Engineer: The target is a 2Fe-2S iron-sulfur cluster-binding protein from Pseudonocardia, possibly a single domain of it.

Target sequence: MERSRMAGRIRVLPSGVTFHVADDESVFAAATRQGVRWPSVCQGDCECGVCYMVVEDGADRLNPRSRQEADRLALGLKANEPRARLACRTHLHGDVTVTRRGVRAHG

Starting minibinder: NLAEKLIRLLIRNFRRFLEYVRRFLRKLFRRRLRRRENQEEEEEPITREDIIEFIDTIRDMIISMRRLIRLLLKEILKELQ

The predicted pose of the binder on its target:
């Protein structure tokens, strides 16, 4: 088993689904690669804002928000949630826990 | 300018929304037609969880696009002053 220097595990509530996120991929891309269904319309293009998540623990172990991500969040469903991130633009530098209903293993 | 960005984003979001709906409905109708034709093709069935996800996602997209429309209208009203 190889570990990346920037790898982490993500736990998604309320489902309890956990999966590994490698250092060169977003949370959304890692979910897709591993057969974890993450609700999305734009398939990771940071346009629809549906791939949101709310960070419960581990916010300091995430990449900083880019301007693109911050702008889209401000226009979206979670504009008033300071813990919100877009799974398609979030990379891990350690273990985190997030809330996103509808995330599930096996399609 | 902000109004132009909002219009472009709204149009792209609406297009993606329509495509998402079309893809789900195509899966739903294809499953019904195949069952009537008694074909033995192996495809994953649409589950209750898939339907719940579809409904929830449609709701999220509608809310998101409604917010974009509100922001666009606000920006247009500022231009009229």
């Amino acid at each position: 088993m190889e570990r990346s220097r920037m790898a982490g595990r993500i736990r998604v509530l309320p489902s309890g689904v956990t999966f590994h996120v490698a250092d060169d991929e977003s949370v959304f891309a890692a979910a897709t690669r591993q057969g974890v269904r993450w609700p999305s319309v734009c398939q990771g293009d940071c346009e629809c804002g549906v791939c949101y998540m709310v960070v419960e623990d581990g916010a300091d172990r995430l990449n900083p928000r880019s301007r693109q991500e911050a702008d889209r969040l401000a226009l979206g469903l979670k504009a008033n949630e300071p813990r919100a991130r877009l799974a398609c633009r979030t990379h891990l530098h350690g273990d985190v826990t997030v809330t996103r209903r509808g995330v599930r293993a096996h399609g | 300018n902000l109004a132009e960005k909002l219009i472009r984003l709204l149009i792209r979001n609406f297009r993606r929304f329509l495509e998402y709906v079309r893809r789900f409905l195509r899966k739903l109708f294809r499953r019904r037609l195949r069952r009537r034709e008694n074909q033995e093709e192996e495809e994953e069935p649409i589950t209750r969880e898939d339907i719940i996800e579809f409904i929830d996602t449609i709701r999220d997209m509608i809310i998101s696009m409604r917010r974009l429309i509100r922001l666009l209208l606000k920006e247009i009203l500022k231009e009229l002053q």

What is the site like?

Analyst: It is mostly loops. The target offers nonpolar side chains at V41, V50, L75 and L77, acids at D45 and E47, and the arginines R37, R72, R100, R101 and R104. Two binder helices lie across it. All structures and binding outcomes here are computed, and only experiments could confirm them.

Engineer: Would R23H/E53P strengthen how the binder grips the target?

Analyst: No, the predicted grip is far weaker, with no reliable pose. Binder R23 only grazes target Q43, but E53, in helix 2, forms salt bridges with target R37 and R104. Proline removes that charge and probably distorts the helix.

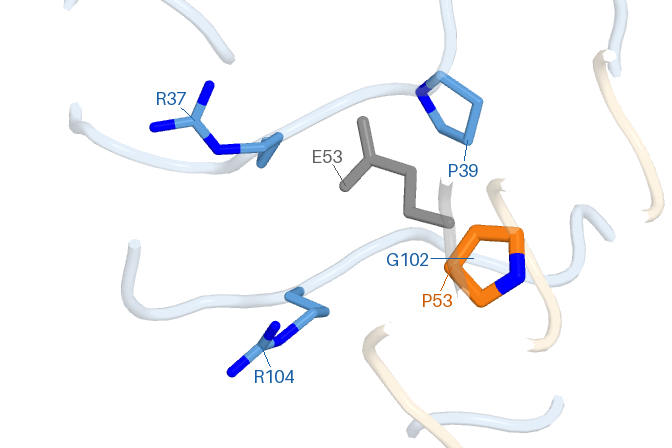
E53P beside target R37, P39, G102 and R104, with the old side chain gray, the new one orange and target residues blue. Here and below, any dashes link polar atoms that lie close in one sampled model; a bond that most other predictions lack is treated as absent in the text.

Engineer: Can you tell me whether R16I/F17L improves or worsens binding?

Analyst: It greatly worsens predicted binding, leaving the pose uncertain. In helix 1, binder R16 pairs with target D45 and E47 and hydrogen-bonds to the C42 backbone, which isoleucine's side chain cannot do. Binder F17 only brushes target V41.

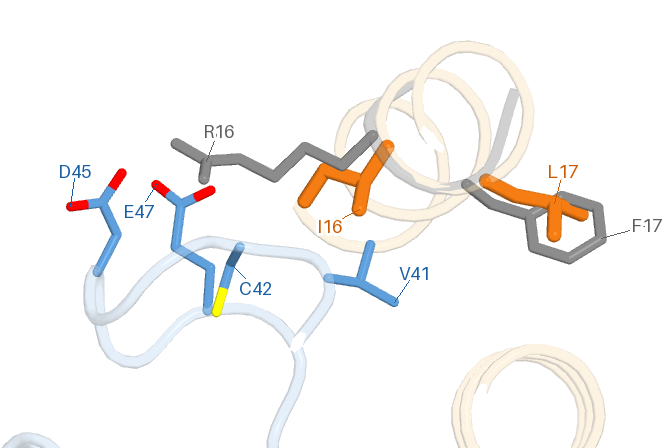
R16I/F17L laid onto the earlier pose, with target V41, C42, D45 and E47.

Engineer: Classify T47W/E53D as affinity-enhancing, affinity-reducing or neutral.

Analyst: Neutral, as modelled. Binder position 47 is in a loop and has no lasting target contact either way. The shorter acid at 53 loses its packing against target R37 and P39 but keeps both salt bridges, suggesting that charge matters more than length.

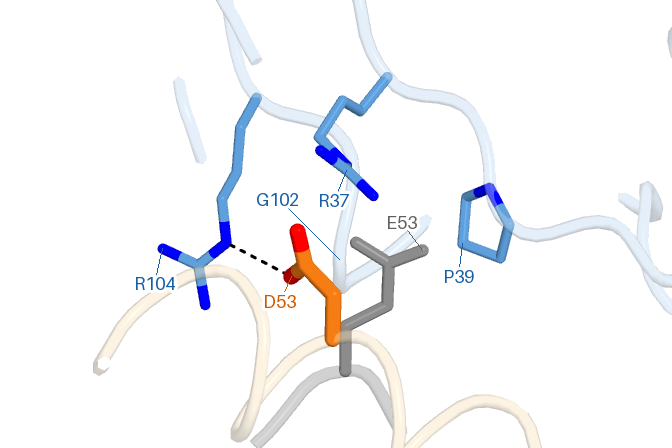
E53D with target R37, P39, G102 and R104.

Engineer: Would E53K/D60T be preferred over the current lead?

Analyst: No, the starting design is predicted to bind far better, and the variant has no dependable pose. Lysine brings positive charge toward target R37 and R104, while threonine gives up binder D60's salt bridge to target R101. Either could hurt on this basic surface.

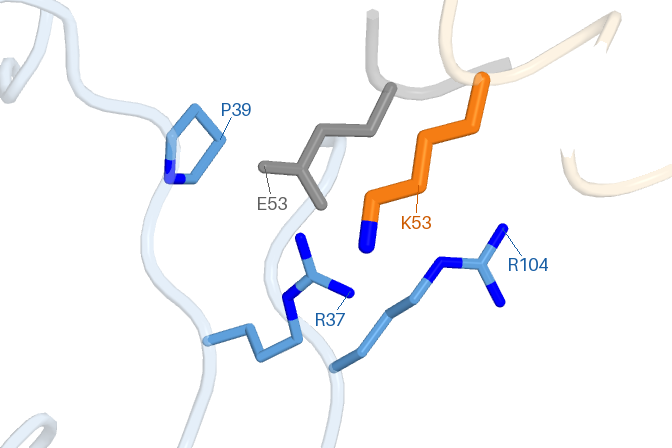
E53K with target R37, P39 and R104.

Engineer: Can I order L9R/Y20G without worrying about losing binding?

Analyst: No, expect a steep drop, with no clear placement. Binder L9 rests against target E47 and R72, and the latter could repel an arginine. Glycine removes binder Y20's cover over target V41 and may loosen helix 1.

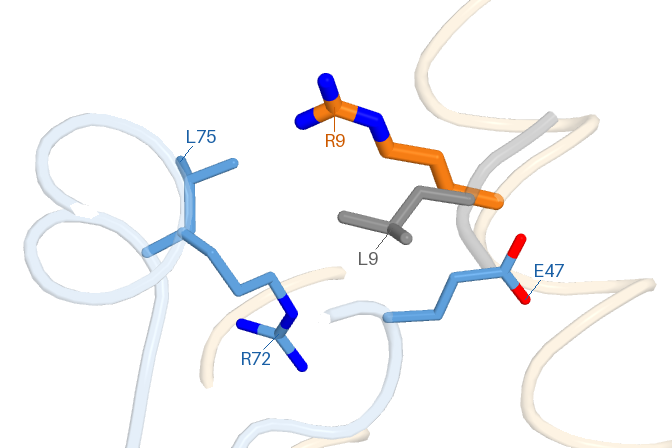
L9R laid onto the earlier pose, with target E47, R72 and L75.

Engineer: Would L9R/R67E strengthen the grip?

Analyst: No, the modelled grip weakens sharply and the pose is unresolved. Binder R67 hydrogen-bonds to the backbone of target A74, and glutamate cannot replace it as a donor. Both steps containing L9R fare badly, which casts suspicion on that swap without isolating it.

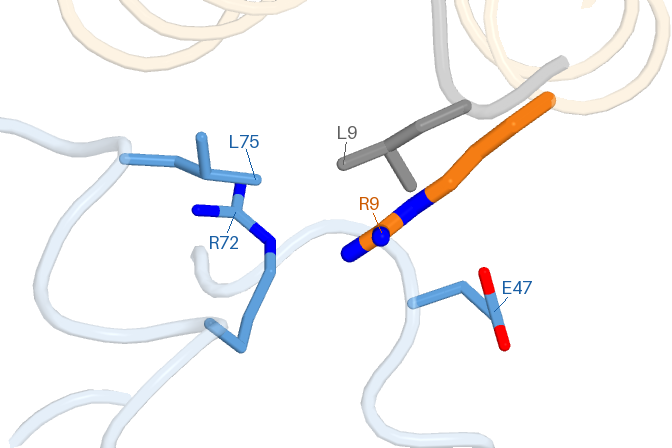
L9R with target E47, R72 and L75.

Engineer: Does N13D/D50N improve or worsen binding?

Analyst: It worsens predicted binding severely, with no trustworthy pose. Binder N13 hydrogen-bonds to target R72 and the E47 backbone, so aspartate would lose a donor and sit near another acid. Neutralizing binder D50 also forfeits salt bridges to target R37 and R104.

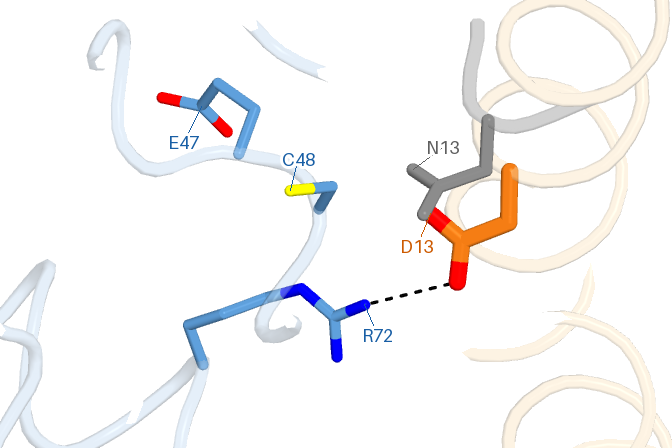
N13D with target E47, C48 and R72.

Engineer: How would you classify Y20H/I63N for affinity?

Analyst: Affinity-reducing, by prediction. Binder H20 still lies against target V41, but polar N63 hardly reaches target L77, where isoleucine packs. Binder M61 also loses its packing with target C48 and V50. Thinner nonpolar contact is a plausible cause.

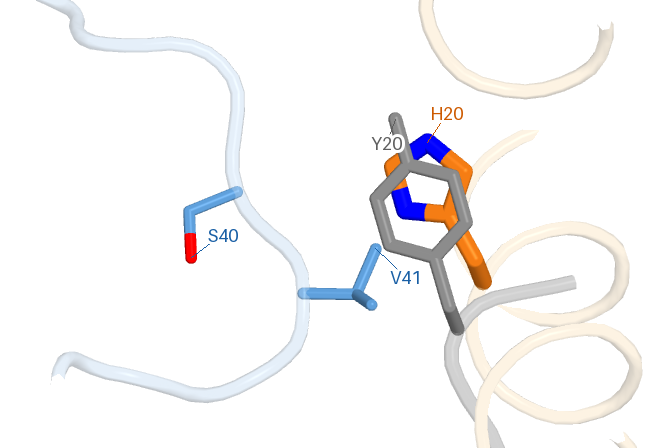
Y20H with target S40 and V41.

Engineer: Would L9P/E53A be preferred over the current lead?

Analyst: No, the lead is computed to bind better. Binder P9 loses contact with target E47 and R72, and A53 cannot form salt bridges. Binder N13 and R16 also lose hydrogen bonds to the target backbone, consistent with proline disturbing helix 1.

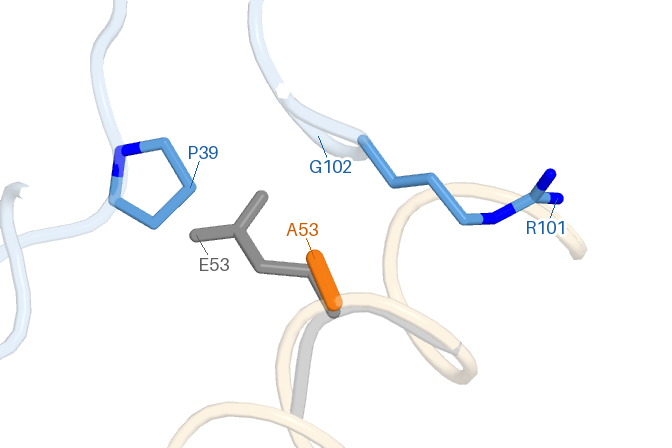
E53A, with the old binder laid onto the new pose, beside target P39, R101 and G102.

Engineer: Can I order R23N/E44S without losing binding?

Analyst: Yes, binding is expected to hold steady, though the lead stays the same. Binder position 23 gives up only a glancing touch on target Q43, and loop position 44 has no stable contact before or after.

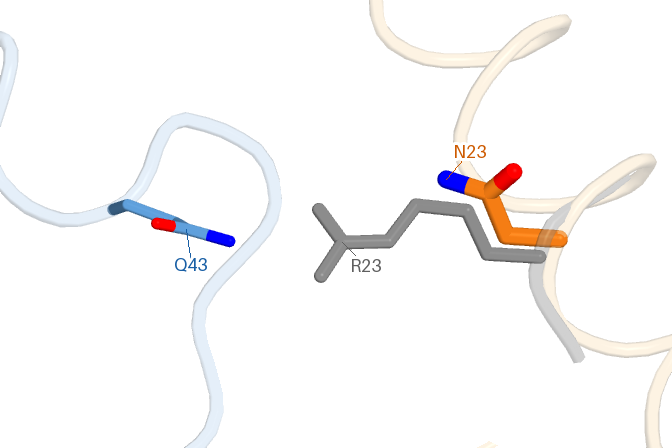
R23N with target Q43.

Engineer: Would Y20F/M61E tighten the grip?

Analyst: No, the predicted grip is much weaker, and no convincing pose emerges. Binder M61 nestles against target V41, C48 and V50, where burying a charge is probably costly. Y20F removes only a hydroxyl, but its share cannot be separated.

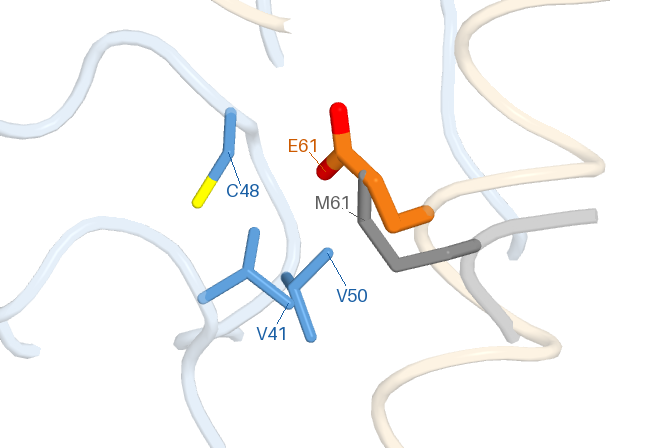
M61E with target V41, C48 and V50.

Engineer: Does D60E/M61Q improve or worsen binding?

Analyst: Neither; the prediction looks neutral. The longer binder E60 hydrogen-bonds to target Y52 and pairs with R100 in place of R101. Binder Q61 still packs against target V41 and V50, so an uncharged polar residue seems tolerable there, at least alongside E60.

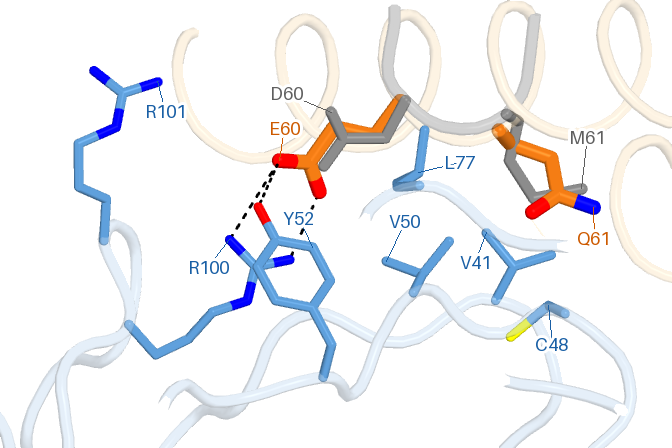
D60E/M61Q with target V41, C48, V50, Y52, L77, R100 and R101.

Engineer: Classify R16Y/F17L as enhancing, reducing or neutral.

Analyst: Affinity-enhancing in the prediction, and it becomes the current lead. Binder Y16 trades arginine's salt bridges for packing against target V41, C42 and E47 and a hydrogen bond to D45. Binder L17 only skims V41. This variant differs from R16I/F17L solely at 16, so tyrosine clearly beats isoleucine, perhaps by combining reach with a polar tip. What F17L adds is unknown.

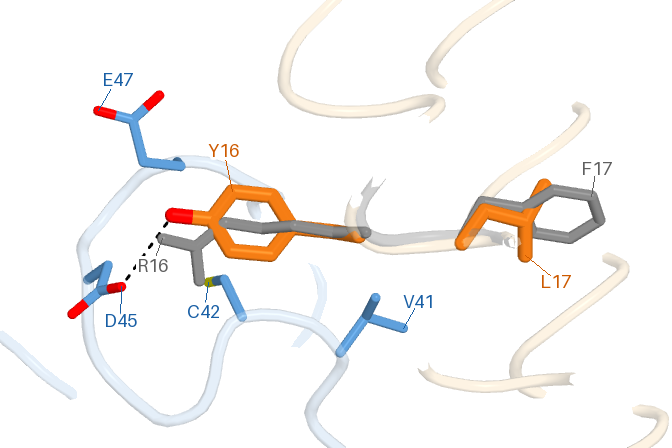
R16Y/F17L with target V41, C42, D45 and E47.

Engineer: Would E53D/R67Y be preferred over that lead?

Analyst: No, the lead has better modelled binding. Binder D53 keeps both salt bridges, while Y67 leans on target L75 and loses arginine's hydrogen bond to the A74 backbone and its packing with G76. Since E53D is tolerated in an earlier step, R67Y is the likelier cause.

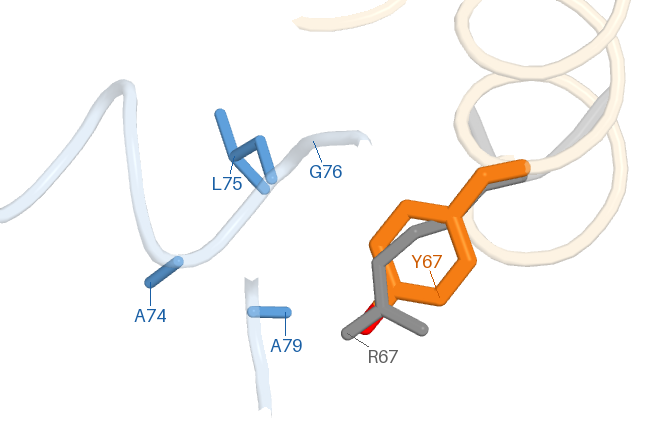
R67Y with target A74, L75, G76 and A79.

Engineer: Can I order K5Y/I63L without worrying about binding?

Analyst: Yes, predicted binding improves, and both swaps join the lead. The contacts don't explain why. Binder position 5 exchanges a salt bridge with target D71 for a faint touch on L75, and binder L63 meets target L77 more lightly than isoleucine does. Binder D50 does regain a salt bridge to target R37.

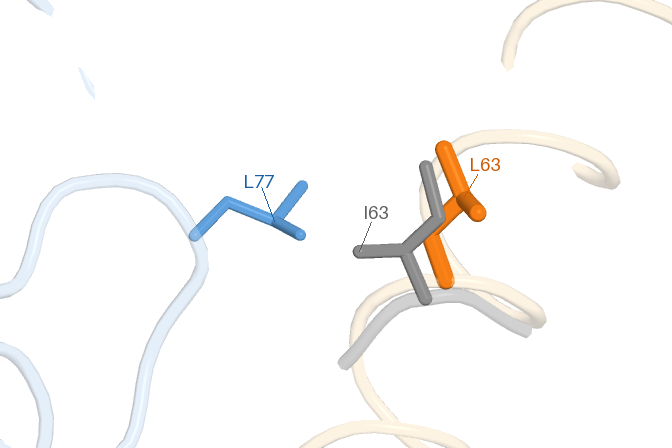
I63L with target L77.

Engineer: Would E49Q/E53D strengthen the grip?

Analyst: Yes, it strengthens computed binding and becomes the current lead. Binder Q49 packs against target R104, which E49 scarcely reaches. Binder D53 keeps the R104 salt bridge and now meets target R37 through packing and a backbone hydrogen bond. Binder T57 gains a hydrogen bond to R37 as D50 loses its bridge there. The arginines may fit better this way, but neither swap earns the credit alone.

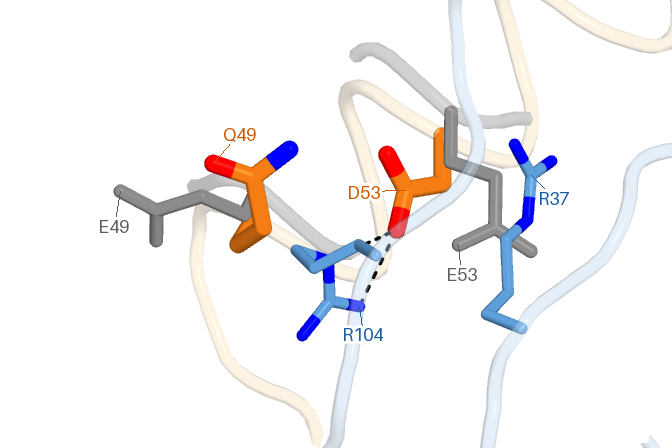
E49Q/E53D with target R37 and R104.

Engineer: Can you tell me whether L6F/L68Q improves or worsens binding?

Analyst: It worsens it, as modelled. Binder F6 still rests on target L75, and Q68 remains marginal. However, binder L71 loses its packing with L75, while S64 and R67 lose hydrogen bonds to target R72 and G76, respectively. The swaps may unsettle how this end of the helix pair sits.

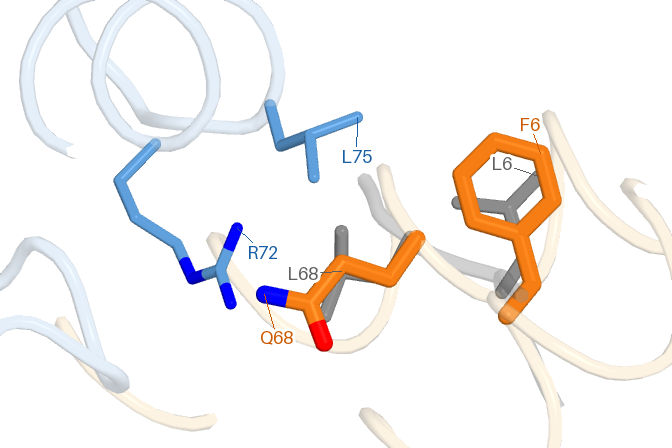
L6F/L68Q with target R72 and L75.

Engineer: Is N13R/R23L affinity-enhancing, affinity-reducing or neutral?

Analyst: Predicted to be affinity-reducing. Binder R13 hydrogen-bonds to the backbones of target E47 and L75 but brings positive charge close to R72. Binder S64 loses its hydrogen bonds to target C48 and R72, which may help outweigh the new contacts. Binder L23 has no persistent contact.

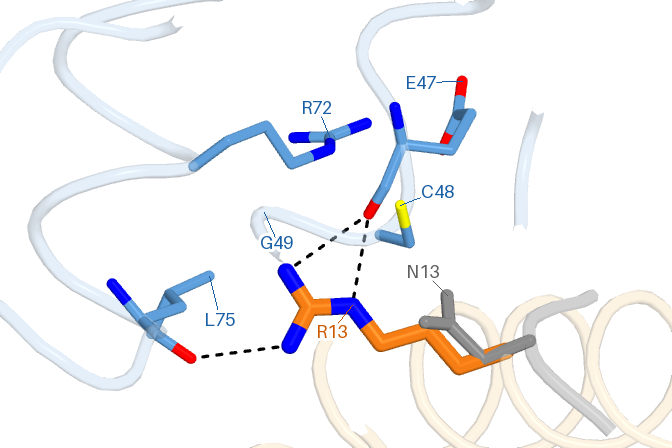
N13R with target E47, C48, G49, R72 and L75.

Engineer: Which design is best overall?

Analyst: The one carrying K5Y/R16Y/F17L/E49Q/E53D/I63L. It is predicted to bind far better than the start, with a confidently modelled interface.

Final sequence: NLAEYLIRLLIRNFRYLLEYVRRFLRKLFRRRLRRRENQEEEEEPITRQDIIDFIDTIRDMILSMRRLIRLLLKEILKELQ

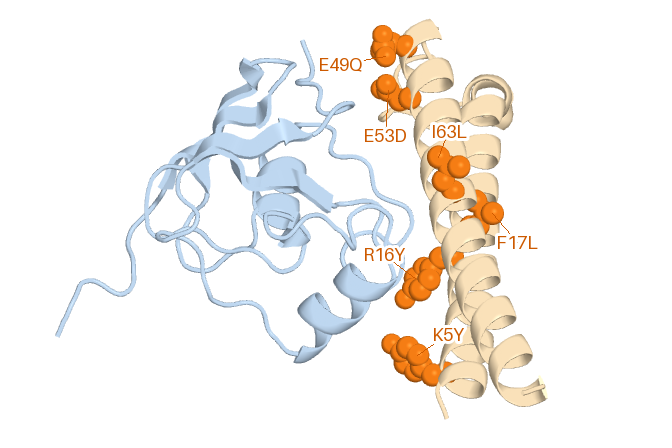
The whole final complex, with the target pale blue, the binder pale orange and side chains that differ from the start as orange spheres.

Engineer: What does this target want from a binder?

Analyst: On binder helix 1, the predictions favor tyrosine at 16 against target C42, D45 and E47, a small neutral amide at 13 for the E47 backbone, and a ring at 20 over target V41. Binder R12 pairs with E47.

On helix 2, they favor acids at 50, 53, 56 and 60 facing the target's arginines, with glutamine at 49 accompanying aspartate at 53. An uncharged side chain at 61 covers target V41 and V50, binder S64 and R67 hydrogen-bond to the target backbone, and binder leucines at 6, 63 and 71 meet target L75 and L77.

They disfavor variants with proline or glycine in the contacting helices, no acid at 53, new charges at 9, 13 or 61, isoleucine at 16, or replacements for binder R67. Because the swaps come in pairs, most of these single-position preferences remain inferences.